The starting design was a nanobody modelled against propanoyl-CoA C-acyltransferase from Bacillaceae, with its CDR3 and the neighbouring framework face resting on a largely helical patch. The structures and effects on binding described here are all computed estimates, not measurements.

Target sequence: MAEQSVHNMWQTIEEKLKNNPAPHQNMQGVYEVQLKDETDGVYQLEFDHGEITVYTTKEKEPLCILKMKTAHFNAFLKGELNSTTAFMTGKLKIDGQIGQALKLDQLLKQYDFSDI

Starting nanobody: EVKLVESGGGLVQPGGSLRLSCAASGGSANFIMIGWYRQTPGKQRDLVADISIGGGIDYGDSVKGRFTISRDNTKNTVYLQMNSLKPEDTAVYYCARLDLFDHGDEPKLVVYWGQGTQVTVSS

Modelled complex:
């Protein structure tokens, strides 16, 4: 039940990013999200100049890894959890290229995820 | 080099008020957020209130309507007015600042923490 809800969340993310590729036309690379409270909770977003693929397993080497609990990631997408507050309080941990994590944050803020 | 010094903590009865101050030394050109976080023993630091460079304010759910954050740019100081205090507000309160250094190709986030000031709400 919880995993089906997470699956639906990632489907929605992929659909929204595919339906409006302009904000990620200049992005290339893989960004990884680890949902700390989920068994095998590794997901990857691959951008390639307007193309987007979501993987539900670790497939490629990511530019950065964002680590957080599922509820915090959902709140972040909905605009209910500020990314800087999440980082300051330890709800978000970042490994790898900080600049890339900032790019991903800026990208996701351009989409409306209030329906997740 | 940024240093943050908190003051204004202490012992207060339930229903009372305290005003915390955080004086920052060093430049403020790169800050993107400054605010207050609190921690009880054995728990993570939680948001109390912060204010972004654009003036946006965010409060922790348990303090909304009771606490007010403000900033005086001329004194390089941030304040936390705490009203209607409850025993569950007992914690060490930390001033915190997040800077973004955006020179060159790799932006860098830098976090500064104060030493903390104890707030105890007890009858």
């Amino acid at each position: 039940m919880a995993e089906q809800s997470v699956h639906n969340m990632w489907q929605t993310i992929e659909e929204k990013l595919k339906n409006n590729p302009a904000p990620h036309q200049n992005m290339q690379g893989v960004y990884e999200v680890q949902l700390k409270d989920e068994t095998d909770g590794v997901y990857q977003l691959e951008f390639d100049h307007g193309e987007i693929t979501v993987y539900t397993t670790k497939e490629k080497e990511p530019l950065c890894i964002l680590k957080m609990k599922t509820a915090h990631f959902n709140a972040f997408l909905k605009g209910e959890l500020n990314s800087t507050t999440a980082f300051m309080t330890g709800k978000l941990k970042i490994d790898g290229q900080i600049g890339q994590a900032l790019k991903l944050d800026q990208l996701l803020k351009q989409y409306d995820f209030s329906d997740i | 080099e940024v240093k943050l010094v908190e003051s204004g903590g202490g012992l207060v009865q339930p229903g009372g008020s305290l005003r915390l101050s955080c004086a920052a030394s060093g430049g403020s050109a790169n800050f993107i957020m400054i605010g207050w976080y609190r921690q009880t023993p054995g728990k993570q630091r939680d948001l109390v209130a912060d204010i972004s460079i654009g003036g946006g304010i965010d409060y922790g759910d348990s303090v909304k309507g009771r606490f007010t954050i403000s900033r005086d740019n001329t004194k390089n100081t941030v304040y936390l007015q705490m009203n209607s205090l409850k025993p569950e507000d007992t914690a060490v309160y930390y001033c915190a600042r997040l800077d973004l250094f955006d020179h060159g190709d790799e932006p860098k986030l830098v976090v500064y923490w104060g030493q903390g000031t104890q707030v105890t709400v007890s009858s």

Numbering runs sequentially along each chain, with no antibody scheme. The target's Met88 sat at the centre, surrounded by the binder's Met33 (CDR1), Leu98 and Val111 (CDR3), and Tyr37 and Trp113 (framework). On one side, binder Leu47 and Asp50 met target Thr85. On the other, the CDR3 residues Leu100, Pro107 and Leu109 touched target Leu102, Gly99 and Ile98, respectively. Each candidate was compared with the parent, meaning the best design up to that point.

The first candidate put isoleucine in place of Leu109 and was predicted to be tolerated, leaving the parent unchanged. Leucine had rested against target Ile98. The isomer plausibly offered similar hydrophobic bulk, but its pose was too uncertain to assign contacts.

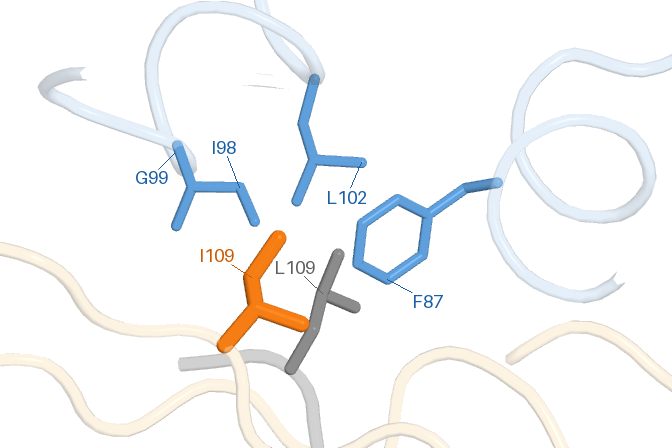
Isoleucine (orange) in place of binder Leu109 (gray), with target Phe87, Ile98, Gly99 and Leu102 in blue. In every panel, a dashed line is a polar contact in that particular model; the text follows the consensus of the predictions, so the two can differ.

Phenylalanine in place of Met33 was predicted to destabilize the complex. Methionine had lain against target Met88, and the candidate could not be placed reliably. A rigid ring may fit poorly where a flexible chain could adapt.

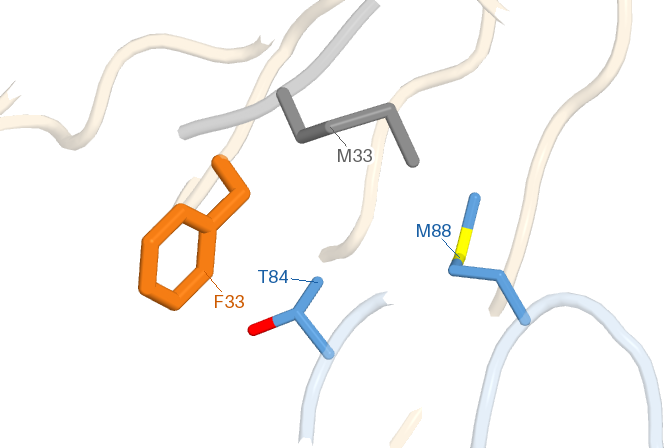
Phenylalanine in place of binder Met33, beside target Thr84 and Met88.

With phenylalanine in place of Leu98, the modelled interface deteriorated. Leucine had contacted target Thr84 and Met88. No dependable pose emerged, so crowding at the centre of the site is only a possible explanation.

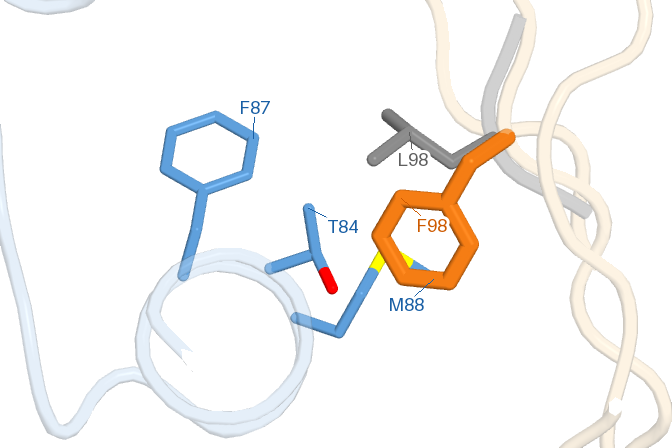
Phenylalanine in place of binder Leu98, overlaid on the parent's pose near target Thr84, Phe87 and Met88.

Glutamine in place of Leu109 was predicted to be damaging. Its contacts were unresolved, but a polar amide is presumably a poorer partner for target Ile98 than the hydrocarbon of leucine or isoleucine.

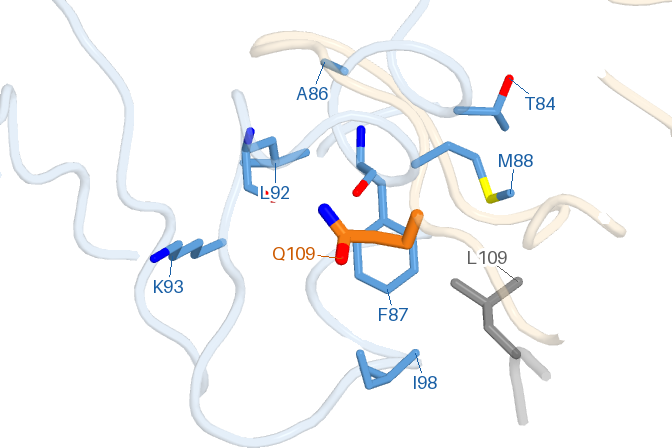
Glutamine in place of binder Leu109, overlaid on the parent's pose, with target residues including Phe87, Met88 and Ile98.

Isoleucine in place of Pro107 was predicted to be neutral and was not kept. It touched target Gly99 just as proline had, while binder Met33 picked up target Thr84. Proline's ring therefore seemed dispensable, although a larger aliphatic group brought no evident benefit.

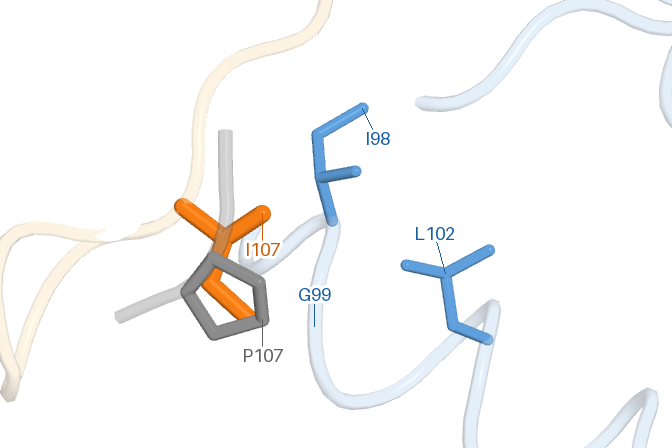
Isoleucine in place of binder Pro107, with target Ile98, Gly99 and Leu102.

Glutamate in place of Pro107 was predicted to stabilize the complex, and this candidate became the parent. Where proline had simply leaned on target Gly99, glutamate hydrogen-bonded to the backbone of Ile98 and Gly99 and lay against Ile98. These target residues begin a helix, where exposed backbone NH groups tend to welcome a carboxylate, which probably explains the gain.

The surrounding contacts shifted too. Binder Met33 reached target Thr84 and binder Leu100 reached Ile98, while the binder's Asp50 lost its hydrogen bond to Thr85 and its Leu98 lost touch with Thr84.

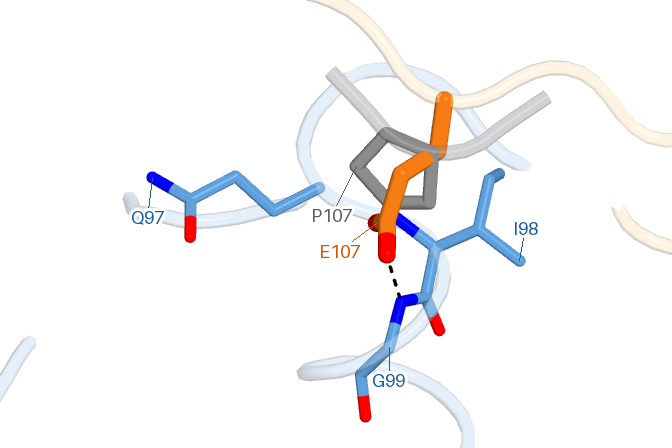
Glutamate in place of binder Pro107, with the old binder overlaid on the new pose near target Gln97, Ile98 and Gly99.

Aspartate in place of Leu98 was predicted to be severely damaging. In the new parent, leucine sat against target Phe87 and Met88. The candidate gave no trustworthy pose, but burying a charge between those nonpolar side chains would likely strip away its water with nothing to compensate.

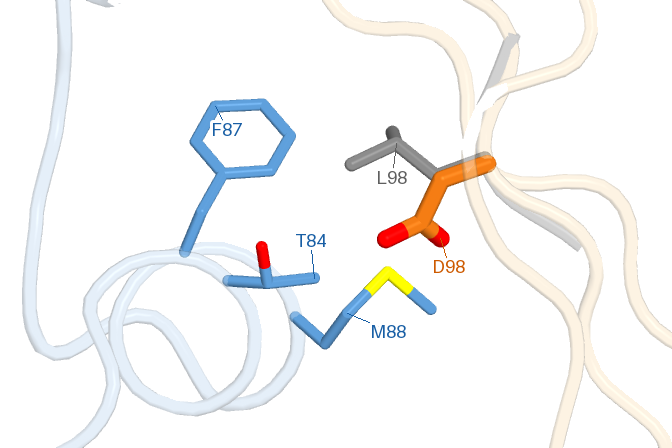
Aspartate in place of binder Leu98, overlaid on the parent's pose near target Thr84, Phe87 and Met88.

Glutamate in place of Asp58, in CDR2, was predicted to be tolerated but was not carried forward. Aspartate had only grazed target Asn82, whereas the longer side chain lay against it and formed a hydrogen bond. Such a bond may add little when water can serve the same groups.

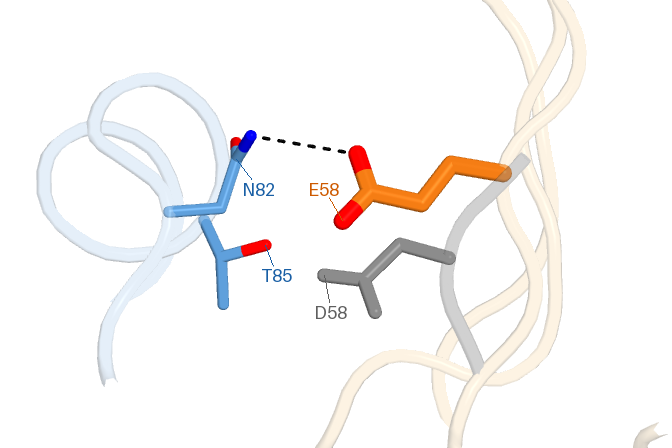
Glutamate in place of binder Asp58, with target Asn82 and Thr85.

With tryptophan in place of Glu107, the modelled interface deteriorated sharply. The new arrangement was uncertain, but an indole cannot accept the hydrogen bonds that glutamate apparently took from the backbone of target Ile98 and Gly99. Its bulk may have added to the cost.

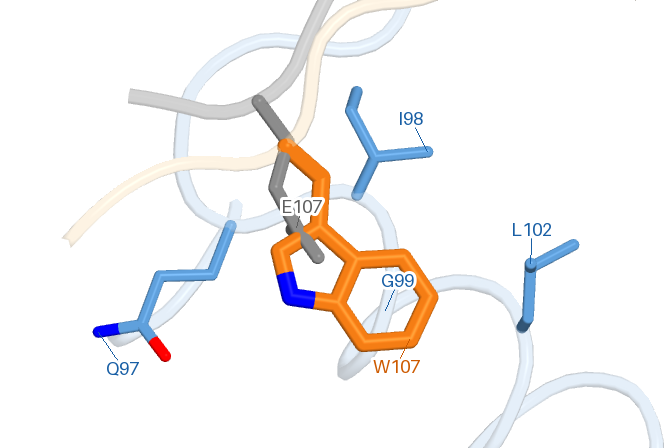
Tryptophan in place of binder Glu107, overlaid on the parent's pose near target Gln97, Ile98, Gly99 and Leu102.

Valine in place of Leu98 was predicted to destabilize the complex. The shorter side chain kept target Met88 but no longer reached Phe87. Together with the phenylalanine and aspartate results, this suggested that both leucine's size and its nonpolar character mattered.

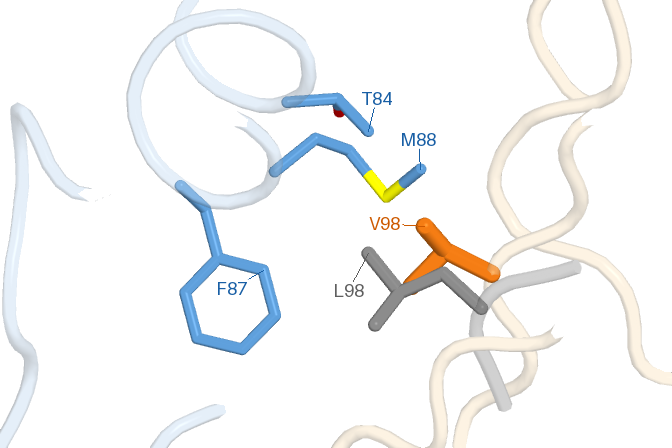
Valine in place of binder Leu98, with target Thr84, Phe87 and Met88.

Tryptophan in place of Val111 was predicted to destabilize the complex greatly. Valine already touched target Phe87 and Met88, so there may have been no room for an indole, though no reliable pose was available to show it.

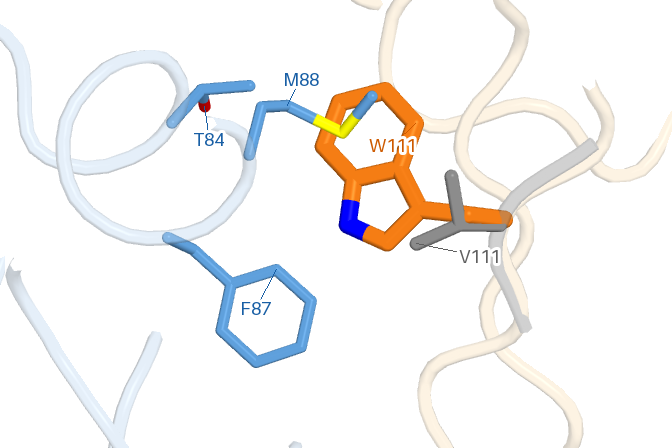
Tryptophan in place of binder Val111, overlaid on the parent's pose near target Thr84, Phe87 and Met88.

Tyrosine in place of Val110 left the modelled interface about as good as before, and the parent stayed. Neither residue made a consistent contact with the target, even though both flanking positions did. Adjacent side chains in an extended stretch often point in opposite directions.

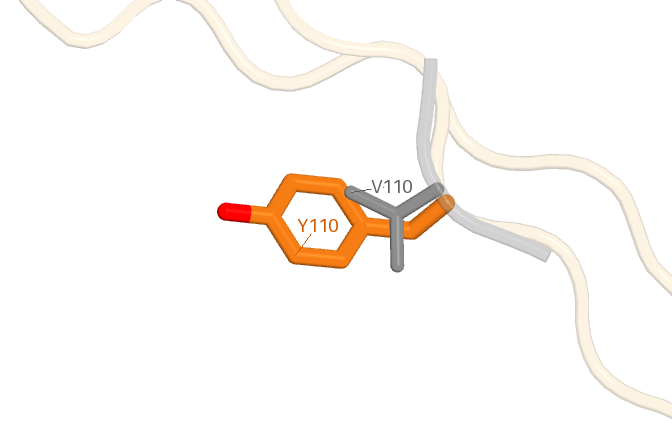
Tyrosine in place of binder Val110, with no target residue near enough to draw.

Phenylalanine in place of Met33, now on the parent carrying Glu107, was predicted to be severely damaging. Here methionine spanned target Thr84 and Met88, so there was perhaps more to lose than before. The ring's position again remained unclear.

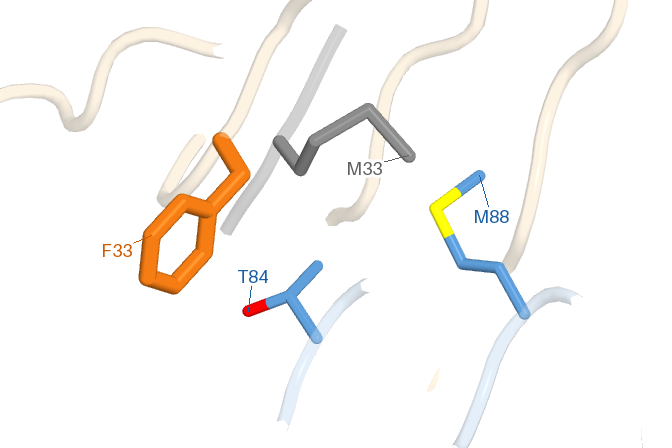
Phenylalanine in place of binder Met33, with target Thr84 and Met88.

With leucine in place of Val111, the modelled interface deteriorated greatly. Valine's contacts with target Phe87 and Met88 gave way to an ill-defined pose. Since the substitution added just one carbon and stayed hydrophobic, tight space seemed the likeliest cause.

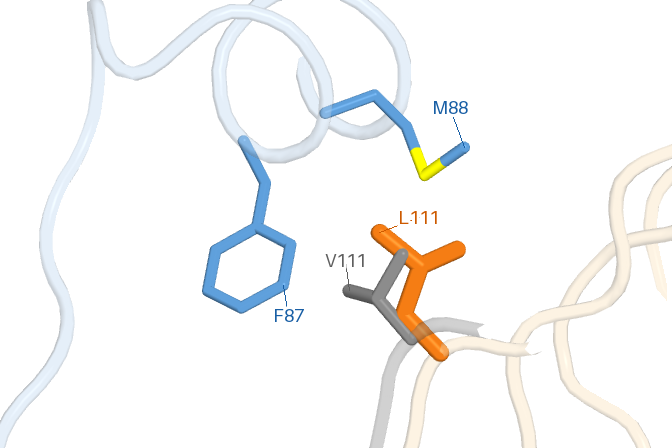
Leucine in place of binder Val111, beside target Phe87 and Met88.

Glutamine in place of Leu109, repeated on this parent, was predicted to be strongly destabilizing. Leucine now lay against both Phe87 and Ile98 of the target. The candidate had no settled pose, but the result again fitted a need for a nonpolar side chain.

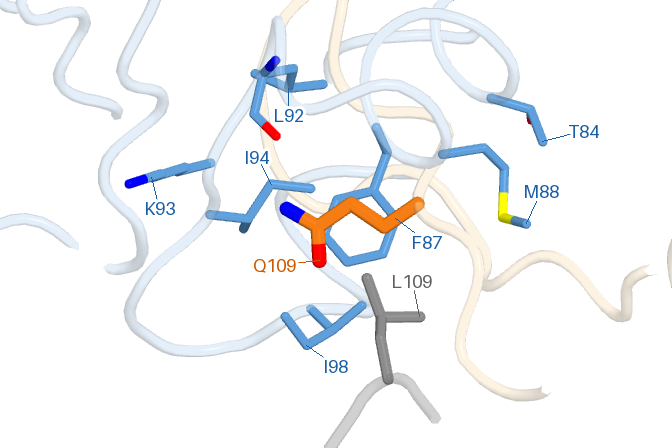
Glutamine in place of binder Leu109, overlaid on the parent's pose, with target residues including Phe87, Ile94 and Ile98.

Leucine in place of Met33 was predicted to be damaging. It held on to target Met88 but lost Thr84. Methionine's slender, unbranched chain may bridge these residues in a way that neither a branched chain nor a ring can copy.

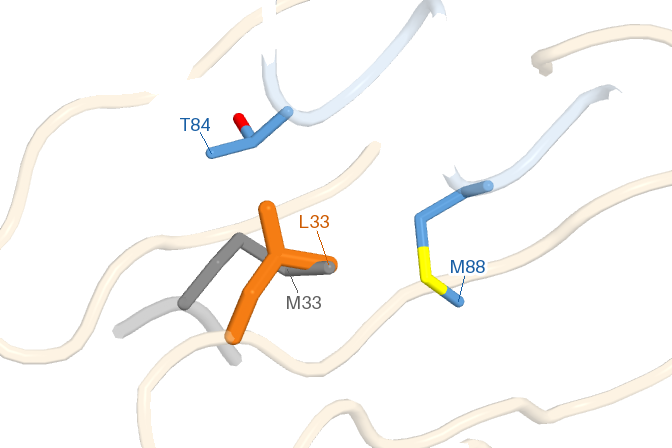
Leucine in place of binder Met33, with target Thr84 and Met88.

Phenylalanine in place of Leu100 was predicted to be advantageous and was carried forward alongside Glu107. In the parent, leucine's contact was with target Ile98, while the ring covered both Ile98 and Leu102. Those residues lie about one helical turn apart, and a broader side chain probably buried their shared hydrophobic face more fully.

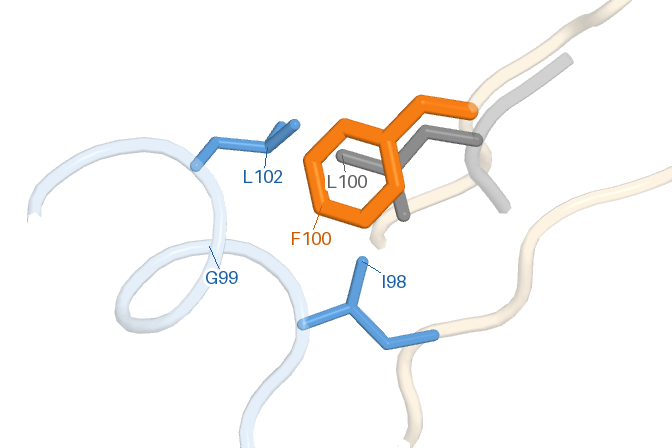
Phenylalanine in place of binder Leu100, with target Ile98, Gly99 and Leu102.

With glycine in place of Val111, the modelled interface improved greatly, making this candidate the parent. Valine had pressed against target Phe87 and Met88, whereas glycine scarcely brushed Met88. The gains appeared elsewhere, as binder Tyr37, Gln44 and Asp50 formed hydrogen bonds to target Thr85, Lys91 and Asn82, respectively. Tyr37 also gave up its contact with Met88.

One reading is that valine had acted as a spacer, and removing it let the framework and CDR2 settle against the target. That would also fit the heavy penalties for leucine and tryptophan, though glycine's backbone freedom could have contributed.

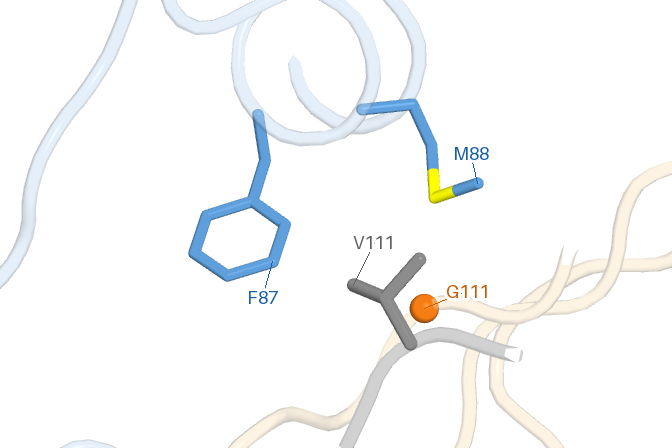
Glycine in place of binder Val111, beside target Phe87 and Met88.

Tyrosine in place of Phe100 was predicted to be tolerated, and the parent kept phenylalanine. Both rings covered target Ile98 and Leu102, suggesting that the aromatic surface did the work and the hydroxyl added little.

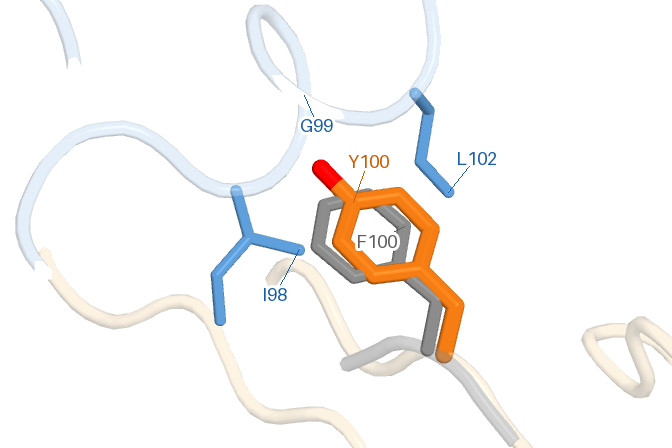
Tyrosine in place of binder Phe100, with target Ile98, Gly99 and Leu102.

The best design overall combined glutamate in place of Pro107, phenylalanine in place of Leu100 and glycine in place of Val111. It was predicted to form a much more favorable complex than the starting nanobody, and its interface was modelled with confidence.

Final nanobody: EVKLVESGGGLVQPGGSLRLSCAASGGSANFIMIGWYRQTPGKQRDLVADISIGGGIDYGDSVKGRFTISRDNTKNTVYLQMNSLKPEDTAVYYCARLDFFDHGDEEKLVGYWGQGTQVTVSS

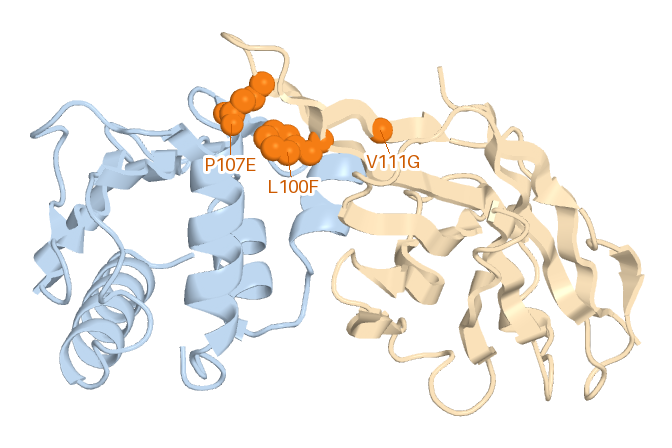
The whole final complex, with the target pale blue, the binder pale orange and the side chains that differ from the start as orange spheres.

For this target, the predictions favor a closely fitted hydrophobic centre around its Thr84, Phe87, Met88 and Ile98. On the binder, that means flexible methionine at 33, leucine at 98 and a leucine-like side chain at 109, with Trp113 alongside and glycine leaving room at 111. They also favor an aromatic ring at binder position 100 to cover target Ile98 and Leu102, and glutamate at 107 to meet the backbone of target Ile98 and Gly99. Polar groups on binder Tyr37, Gln44, Asp50 and Asp58 complete the modelled interface at target Thr85, Lys91 and Asn82, although of these only position 58 was varied, and like 110 it tolerated the substitution tried.

The predictions disfavor bulk at binder position 111, a ring or branched chain at 33, a charged, shorter or aromatic residue at 98, a polar amide at 109 and tryptophan at 107.